# Reading the interface of a minibinder for a SnoaL-like protein

The target is a SnoaL-like domain-containing protein.

Target sequence: MRNPSDVVKAYFDAWSAKDEAKVRGTLAPGVRFEGVLASAEGVEACVKGLVHGMWKVSPRMTVLHRFVDGDDVLTWFEIHPFDKGPVQVANWSHVEDGLITHIRVTFDPRPMLEAR

Starting binder sequence: MSPAARRILRISKEVARRDGINPRRPVVRVRLFVFVFRLARRLGISVVDASDILDELFEMDIEGSEEAQENLPDRFARALEEAGIDTSDVLDQ

Computed backbone of the complex, before any changes:
């Protein structure tokens, strides 16, 4: 069973590699995602939001730091929504039985919301 | 895809074609990403359906109009409102 740091690292490594199958392998069946723009439940919703959404508006992602406290992992990373980035993002992930069960994401959305 | 999501997709495709908005352009993708997810949250459309809308839109390849870029969310919002869908909160922060 992967420890919390290893499973969250695998999630972000899979994100960087755009490897959908590996992303799915880090998520619990009932994973809950809470973000600035959307909330989702279940692997399919989370993966589709990532694959059809985030990867297409920010092809590059860079992890800056990761902090572990028991079953909770905080990952500080950057996205680059083309000319709008970088945007720094905090991802809190909770891990149970070697799988991510909860994800909360916080970032300043204003660069992406400025449509005019 | 739900009936509401299909309606949004149809109208969005019509606006993109009418105004020469190419969703393959990066600036268009960022603005559509934000607009579609905020609209879905307002209307209770699932993340799965919102993601499928974006997937379909991002695959369109339309000869573009350069001047349409600056008002992309307004153009989509106006067309949806003309069809009876309230989008006013989606554009405001």

All the structures and outcomes described here are predicted by a model, and none comes from an experiment.

## Along the binder's second helix

What does P26S do to the starting design, where the binder's Pro26 rests against the target's Phe82? Predicted affinity falls sharply, so the start remains the running best. The model cannot place this variant with confidence. Proline's rigid, nonpolar ring probably suits an aromatic neighbour better than a small, polar serine does.

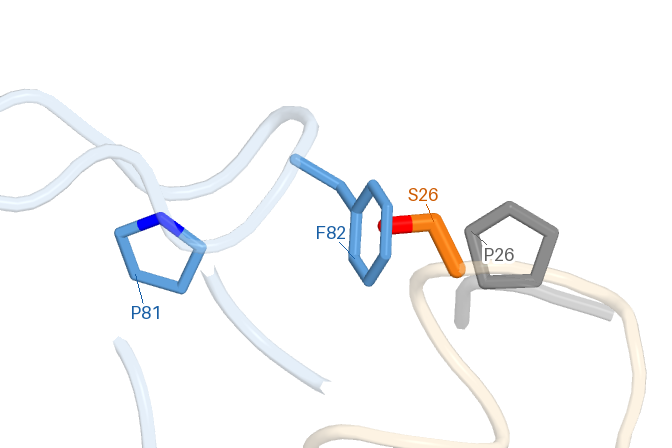
P26S, laid onto the earlier pose near target Pro81 and Phe82, with the old side chain gray, the new one orange and target residues blue. Here and below, any dashes link polar atoms that lie close in one sampled model; some don't hold up in repeat predictions, and the text doesn't count them.

Binder Arg41 hydrogen bonds to the backbone of target Val36, so how does R41I fare? The variant is much less likely to bind, by the model, and is set aside. No reliable pose emerges, plausibly because isoleucine has neither arginine's reach nor a side chain that can donate a hydrogen bond.

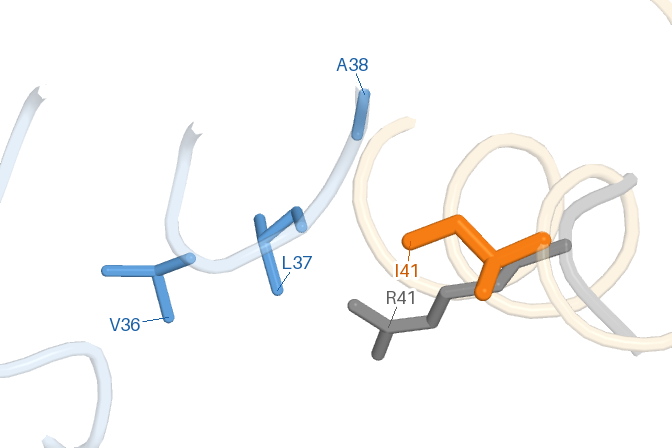
R41I beside target Val36, Leu37 and Ala38.

What about V27H, at a binder position with no consistent target contact? Predicted affinity is higher, and His27 joins the running best. The histidine only grazes target Asp83, Lys84 and Ala115, while binder Arg31 gains contact with target Leu113 and binder Arg41 with target Leu37. A polar ring may suit this partly charged edge, though the benefit could be indirect.

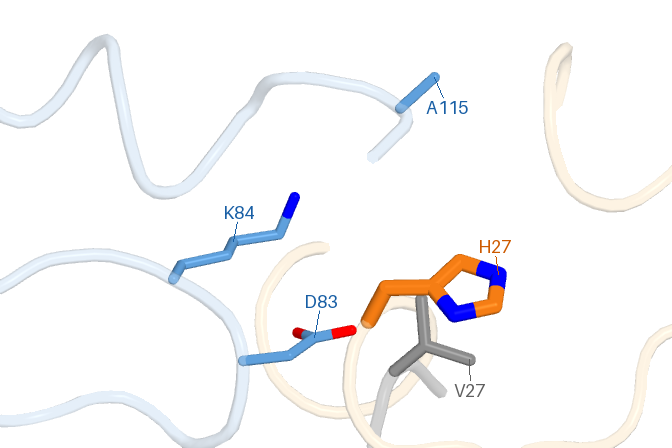
V27H with target Asp83, Lys84 and Ala115.

Binder Val34 sits among target Leu37, Met112 and Leu113. What happens with V34S? The modelled interface deteriorates badly, and valine stays. Serine hydrogen bonds to the backbone of Met112, and binder Arg38 settles against Leu37 and Leu113. However, binder Arg31 loses its backbone bond to Leu113, and binder Glu66 its salt bridge with target Arg116. A new hydrogen bond apparently cannot repay the loss of nonpolar packing in so greasy a patch.

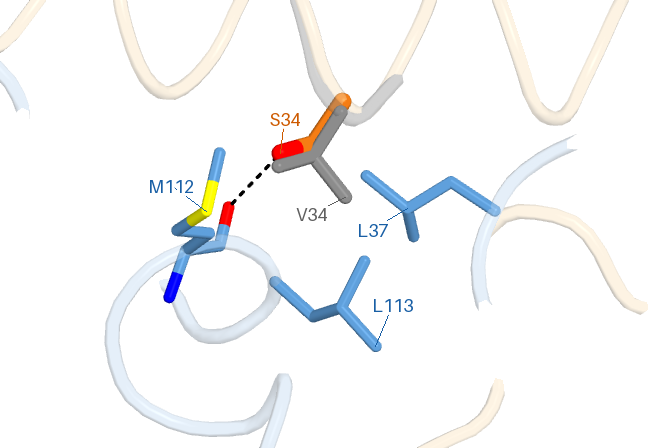
V34S among target Leu37, Met112 and Leu113.

How does R31Y play out, given that binder Arg31 lies against target Leu113 and Ala115 and bonds to the Leu113 backbone? The predicted effect is strongly negative, so the change is dropped. The binder's placement becomes uncertain. A stiff aromatic ring may be unable to follow the target's surface as a flexible arginine can.

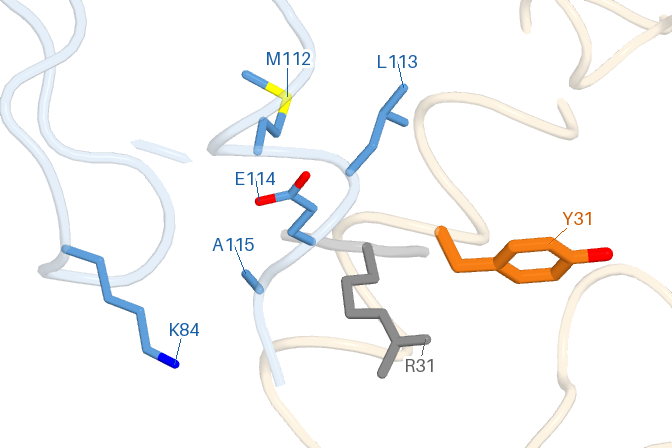
R31Y near target Lys84, Met112, Leu113, Glu114 and Ala115.

## The third helix

Binder Phe58 leans on target Lys56 and Val57. What does F58V make of that spot? Predicted affinity is far lower, and Phe58 is kept. The model finds no dependable arrangement for the pair. Valine is still hydrophobic, but it is probably too short to cover the same surface, and its branching near the backbone is less favorable in a helix.

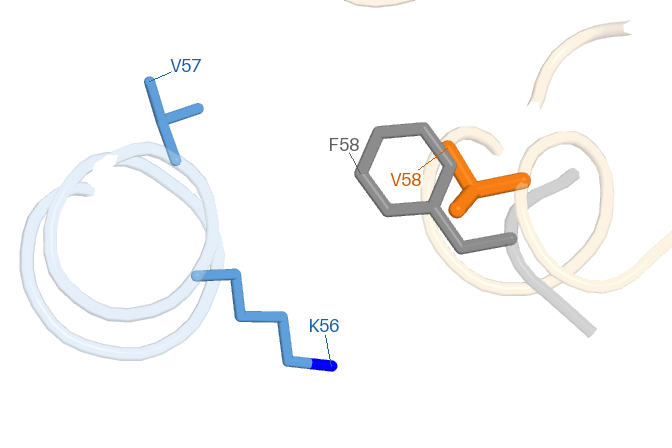
F58V beside target Lys56 and Val57.

What if F58P puts proline opposite the same two target residues? Predicted affinity falls steeply, leaving the running best as it was. There is no trustworthy pose to inspect. Like valine, proline gives up the broad aromatic face, and it may also distort the helix because it lacks a backbone amide hydrogen.

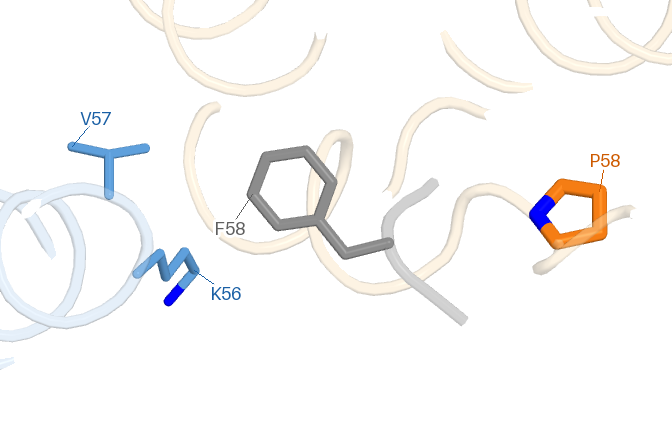
F58P, laid onto the earlier pose, with target Lys56 and Val57.

Binder Val47 nestles against target Ala45, Gly49 and Leu50, so what follows from V47Y? By the model, binding becomes far less likely, and the variant is discarded. Its position on the target is unresolved. Alanine and glycine let a neighbouring helix come very close, which probably leaves too little room for tyrosine.

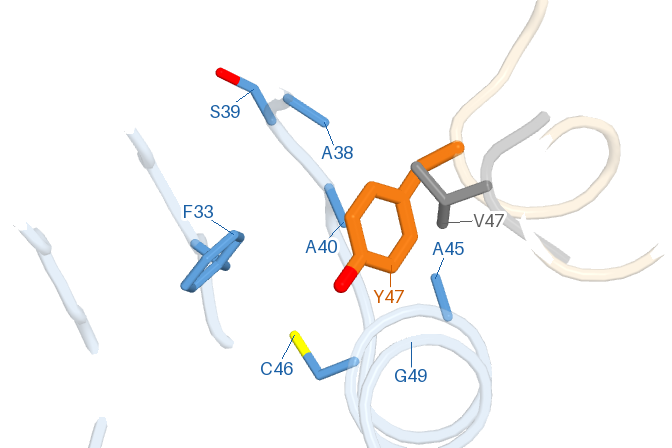
V47Y with nearby target residues, including Ala38, Ser39, Ala40, Ala45 and Gly49.

## Across the two helices and a neighbouring loop

What comes of V30A, which trims a binder valine touching target Pro81, Lys84 and Met112? The modelled interface deteriorates markedly, so Val30 remains. Alanine contacts target Phe82 and Met112 in a shifted pose. Binder Phe33 and Phe37 lose target Met54 and Gly53 respectively, and binder Ser51 loses its bond to the backbone of target Lys48. Valine's bulk seems to help seat the whole binder.

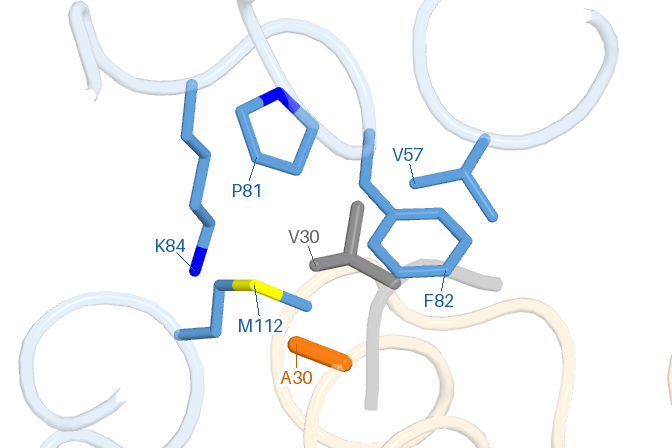
V30A amid target Val57, Pro81, Phe82, Lys84 and Met112.

In a binder loop, Glu70 lies against target Arg116 and forms a salt bridge with it. How does E70N compare? Predicted affinity is about the same, and the change is not carried forward. Asparagine touches target Ala115 instead, while binder His27 meets Arg116 and binder Arg25 brings a like charge close to it. The salt bridge may be worth little, as is common for charge pairs exposed to water.

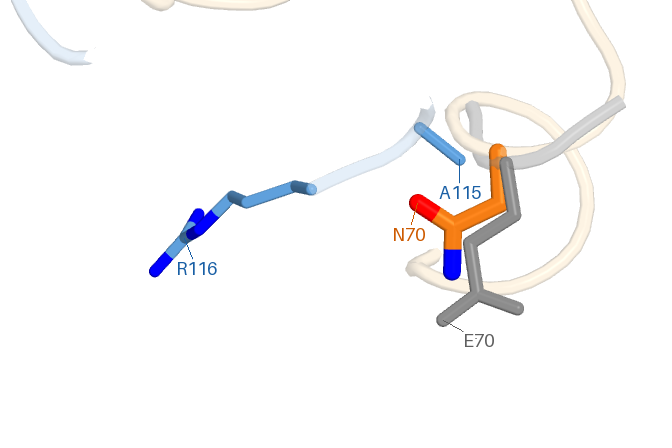
E70N next to target Ala115 and Arg116.

What does V47E do, placing a charge where binder Val47 meets target Ala45, Gly49 and Leu50? It has a large negative predicted effect and is not kept. The model does not settle on a pose. Burying glutamate against nonpolar residues would mean stripping away its water, and together with the tyrosine result this suggests a site for something compact and hydrophobic.

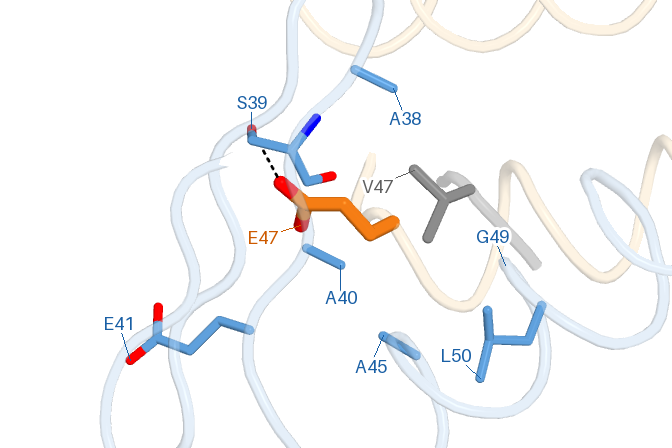
V47E with surrounding target residues, including Glu41, Ala45, Gly49 and Leu50.

Binder Arg38 only brushes target Leu37, Pro109 and Leu113. How does R38L fare among these nonpolar neighbours? Predicted affinity is much lower, so arginine stays. The variant cannot be placed reliably, and the original light contacts do not explain so large a loss.

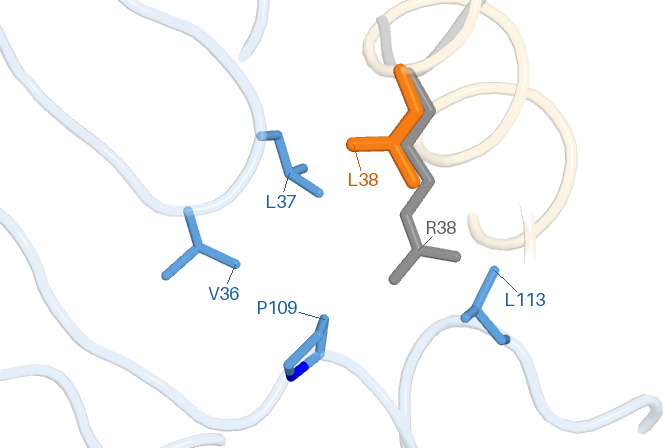
R38L, laid onto the earlier pose, near target Val36, Leu37, Pro109 and Leu113.

And R31L, which replaces the binder arginine that touches target Ala115 and bonds to the backbone of target Leu113? This variant is far less likely to bind, by the model, and is left behind. No clear pose results. Leucine could in principle offer nonpolar contact, but like tyrosine it lacks arginine's long, flexible arm and charged tip, either of which may matter here.

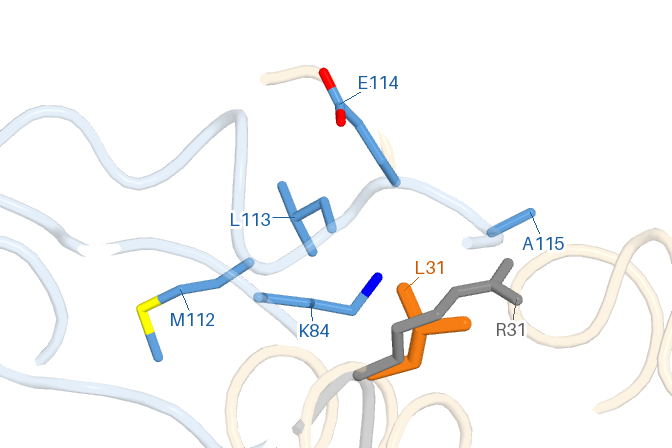
R31L, laid onto the earlier pose, with target Lys84, Met112, Leu113, Glu114 and Ala115.

Binder Phe33 reaches target Leu37, Gly53, Met54, Val57 and Met112. What is the effect of F33L? Predicted affinity falls a long way, and phenylalanine is retained. Leucine holds on to Val57 alone. Although binder Arg38 gains contact with target Leu113, binder Arg31 lets go of it, and binder Phe37 parts from Gly53. The full aromatic ring appears necessary to span this hydrophobic hollow.

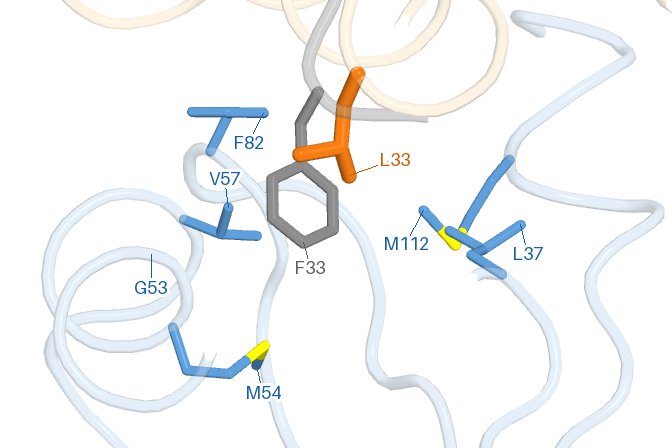
F33L among target Leu37, Gly53, Met54, Val57, Phe82 and Met112.

## The binder's tail and the helical face

The binder ends in Gln93, which makes only glancing contact with target Leu113. What does Q93F bring? Predicted affinity rises, and the running best now carries Phe93 alongside His27. The ring lies against target Val36, Leu37, Pro109, Arg110 and Leu113, and binder Arg38 gains a hydrogen bond to the Val36 backbone. Some contacts disappear, including the salt bridge from binder Glu66 to target Arg116, but covering this largely nonpolar patch probably outweighs them.

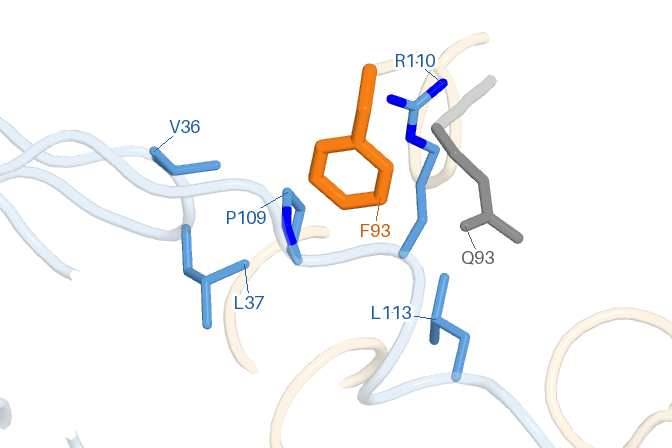
Q93F, with the old binder laid onto the new pose, beside target Val36, Leu37, Pro109, Arg110 and Leu113.

How does V47Y behave in this background, where binder Val47 still touches target Ala45, Gly49 and Leu50? The modelled interface deteriorates severely, and Val47 stays. This time there is a pose to read: tyrosine keeps Gly49 and Leu50 and stretches to target Ala38, Ser39 and Ala40, bonding to the Ser39 backbone. Binder Ser51 loses contact with Gly49, hinting that the bulky ring disturbs the close fit between helices despite its added contacts.

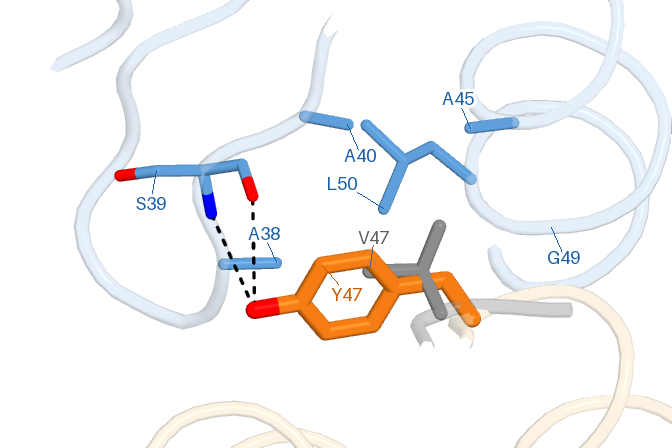
V47Y with target Ala38, Ser39, Ala40, Ala45, Gly49 and Leu50.

Next door, binder Val48 rests on target Lys48, so what does V48L do? Predicted affinity is essentially unchanged, and the running best keeps valine. Leucine touches target Ala45 as well as Lys48, and binder Phe37 picks up target Leu50. The position seems to have room for a slightly larger side chain without rewarding it.

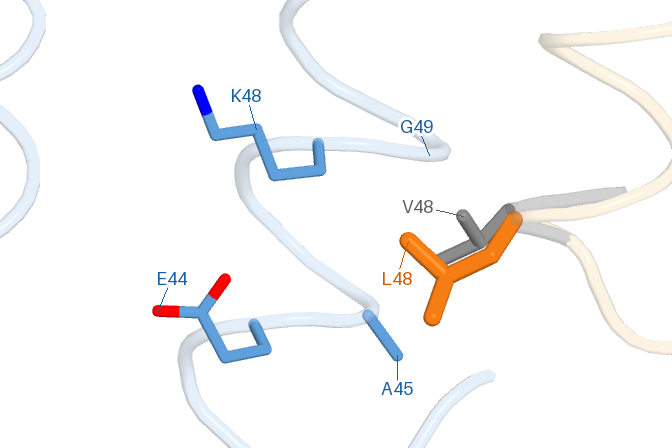
V48L near target Glu44, Ala45, Lys48 and Gly49.

Binder Arg31 now lies along target Leu113 and Ala115 without its earlier hydrogen bond. What happens with R31H? The predicted effect is heavily negative, and arginine remains. Histidine touches Leu113 and bonds to its backbone, but gives up Ala115. Despite some gains elsewhere, binder Val30 loses target Pro81 and Lys84, and binder Phe33 loses target Met54. Arginine's value probably lies more in its reach or charge than in that backbone bond.

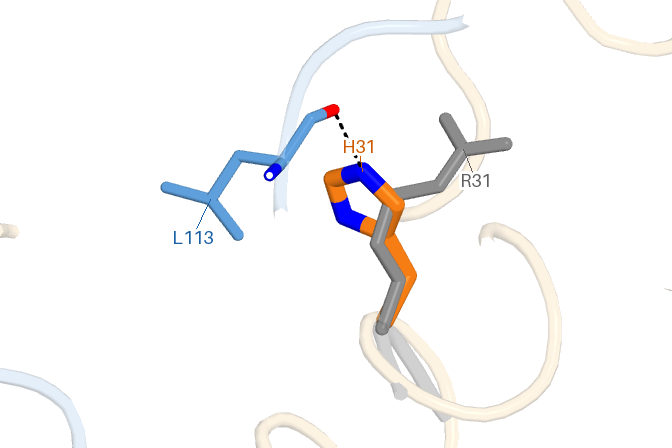
R31H, with the old binder laid onto the new pose, beside target Leu113.

Binder Asp55 forms a salt bridge with target Lys56. Where does D55S leave the design? It is much less likely to bind, by the model, so Asp55 is kept. The variant has no well-defined place on the target. Neutral serine cannot supply the opposite charge, which suggests that this pairing helps hold the third helix in position.

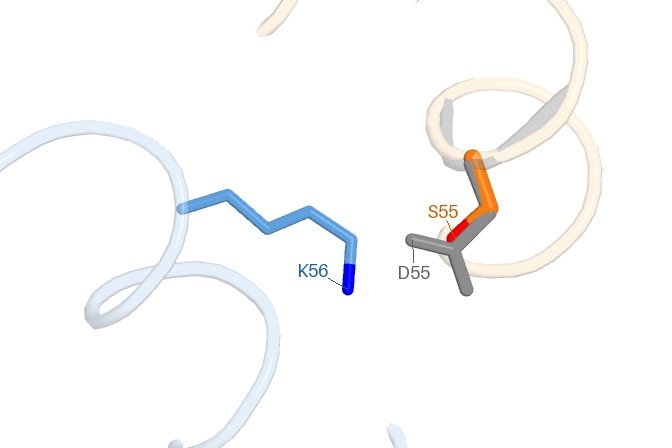
D55S, laid onto the earlier pose, next to target Lys56.

## The whole interface

The best design overall combines V27H and Q93F, and its predicted affinity is far higher than that of the start. The model is confident about its interface, in which binder His27 now rests against target Arg116.

Final binder sequence: MSPAARRILRISKEVARRDGINPRRPHVRVRLFVFVFRLARRLGISVVDASDILDELFEMDIEGSEEAQENLPDRFARALEEAGIDTSDVLDF

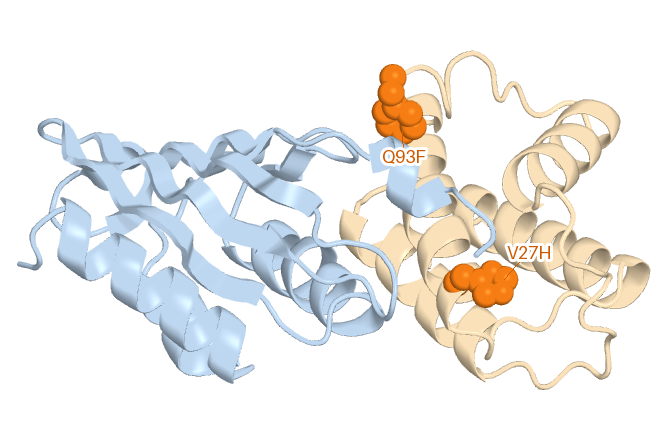
The final complex, with the target pale blue, the binder pale orange and the changed side chains, His27 and Phe93, as orange spheres.

The predictions favor a closely fitted hydrophobic core on the binder's second helix. An aromatic Phe33, flanked by Val30 and Val34, covers the target surface around Leu37 and Met112, and smaller side chains fare poorly at all three positions. Around that core, the model prefers binder Pro26 against target Phe82, histidine over valine at binder position 27, and long, charged arginines at 31, 38 and 41. The latter two bond to the target's backbone around Val36.

On the binder's third helix, the predictions favor a compact, nonpolar Val47 opposite target Gly49, an acidic Asp55 paired with target Lys56, and an aromatic Phe58 over target Lys56 and Val57. At the tail, they favor a large hydrophobic residue such as Phe93 on the patch around target Val36, Pro109 and Leu113. Binder positions 48 and 70 tolerate the changes tried.

By the model, the things to avoid are shrinking the core side chains or making them polar, putting bulk or charge at binder position 47, removing the charge at 55, and trading the interface arginines for hydrophobic residues or rings. An extra hydrogen bond is not expected to rescue a change that disturbs the packing around it.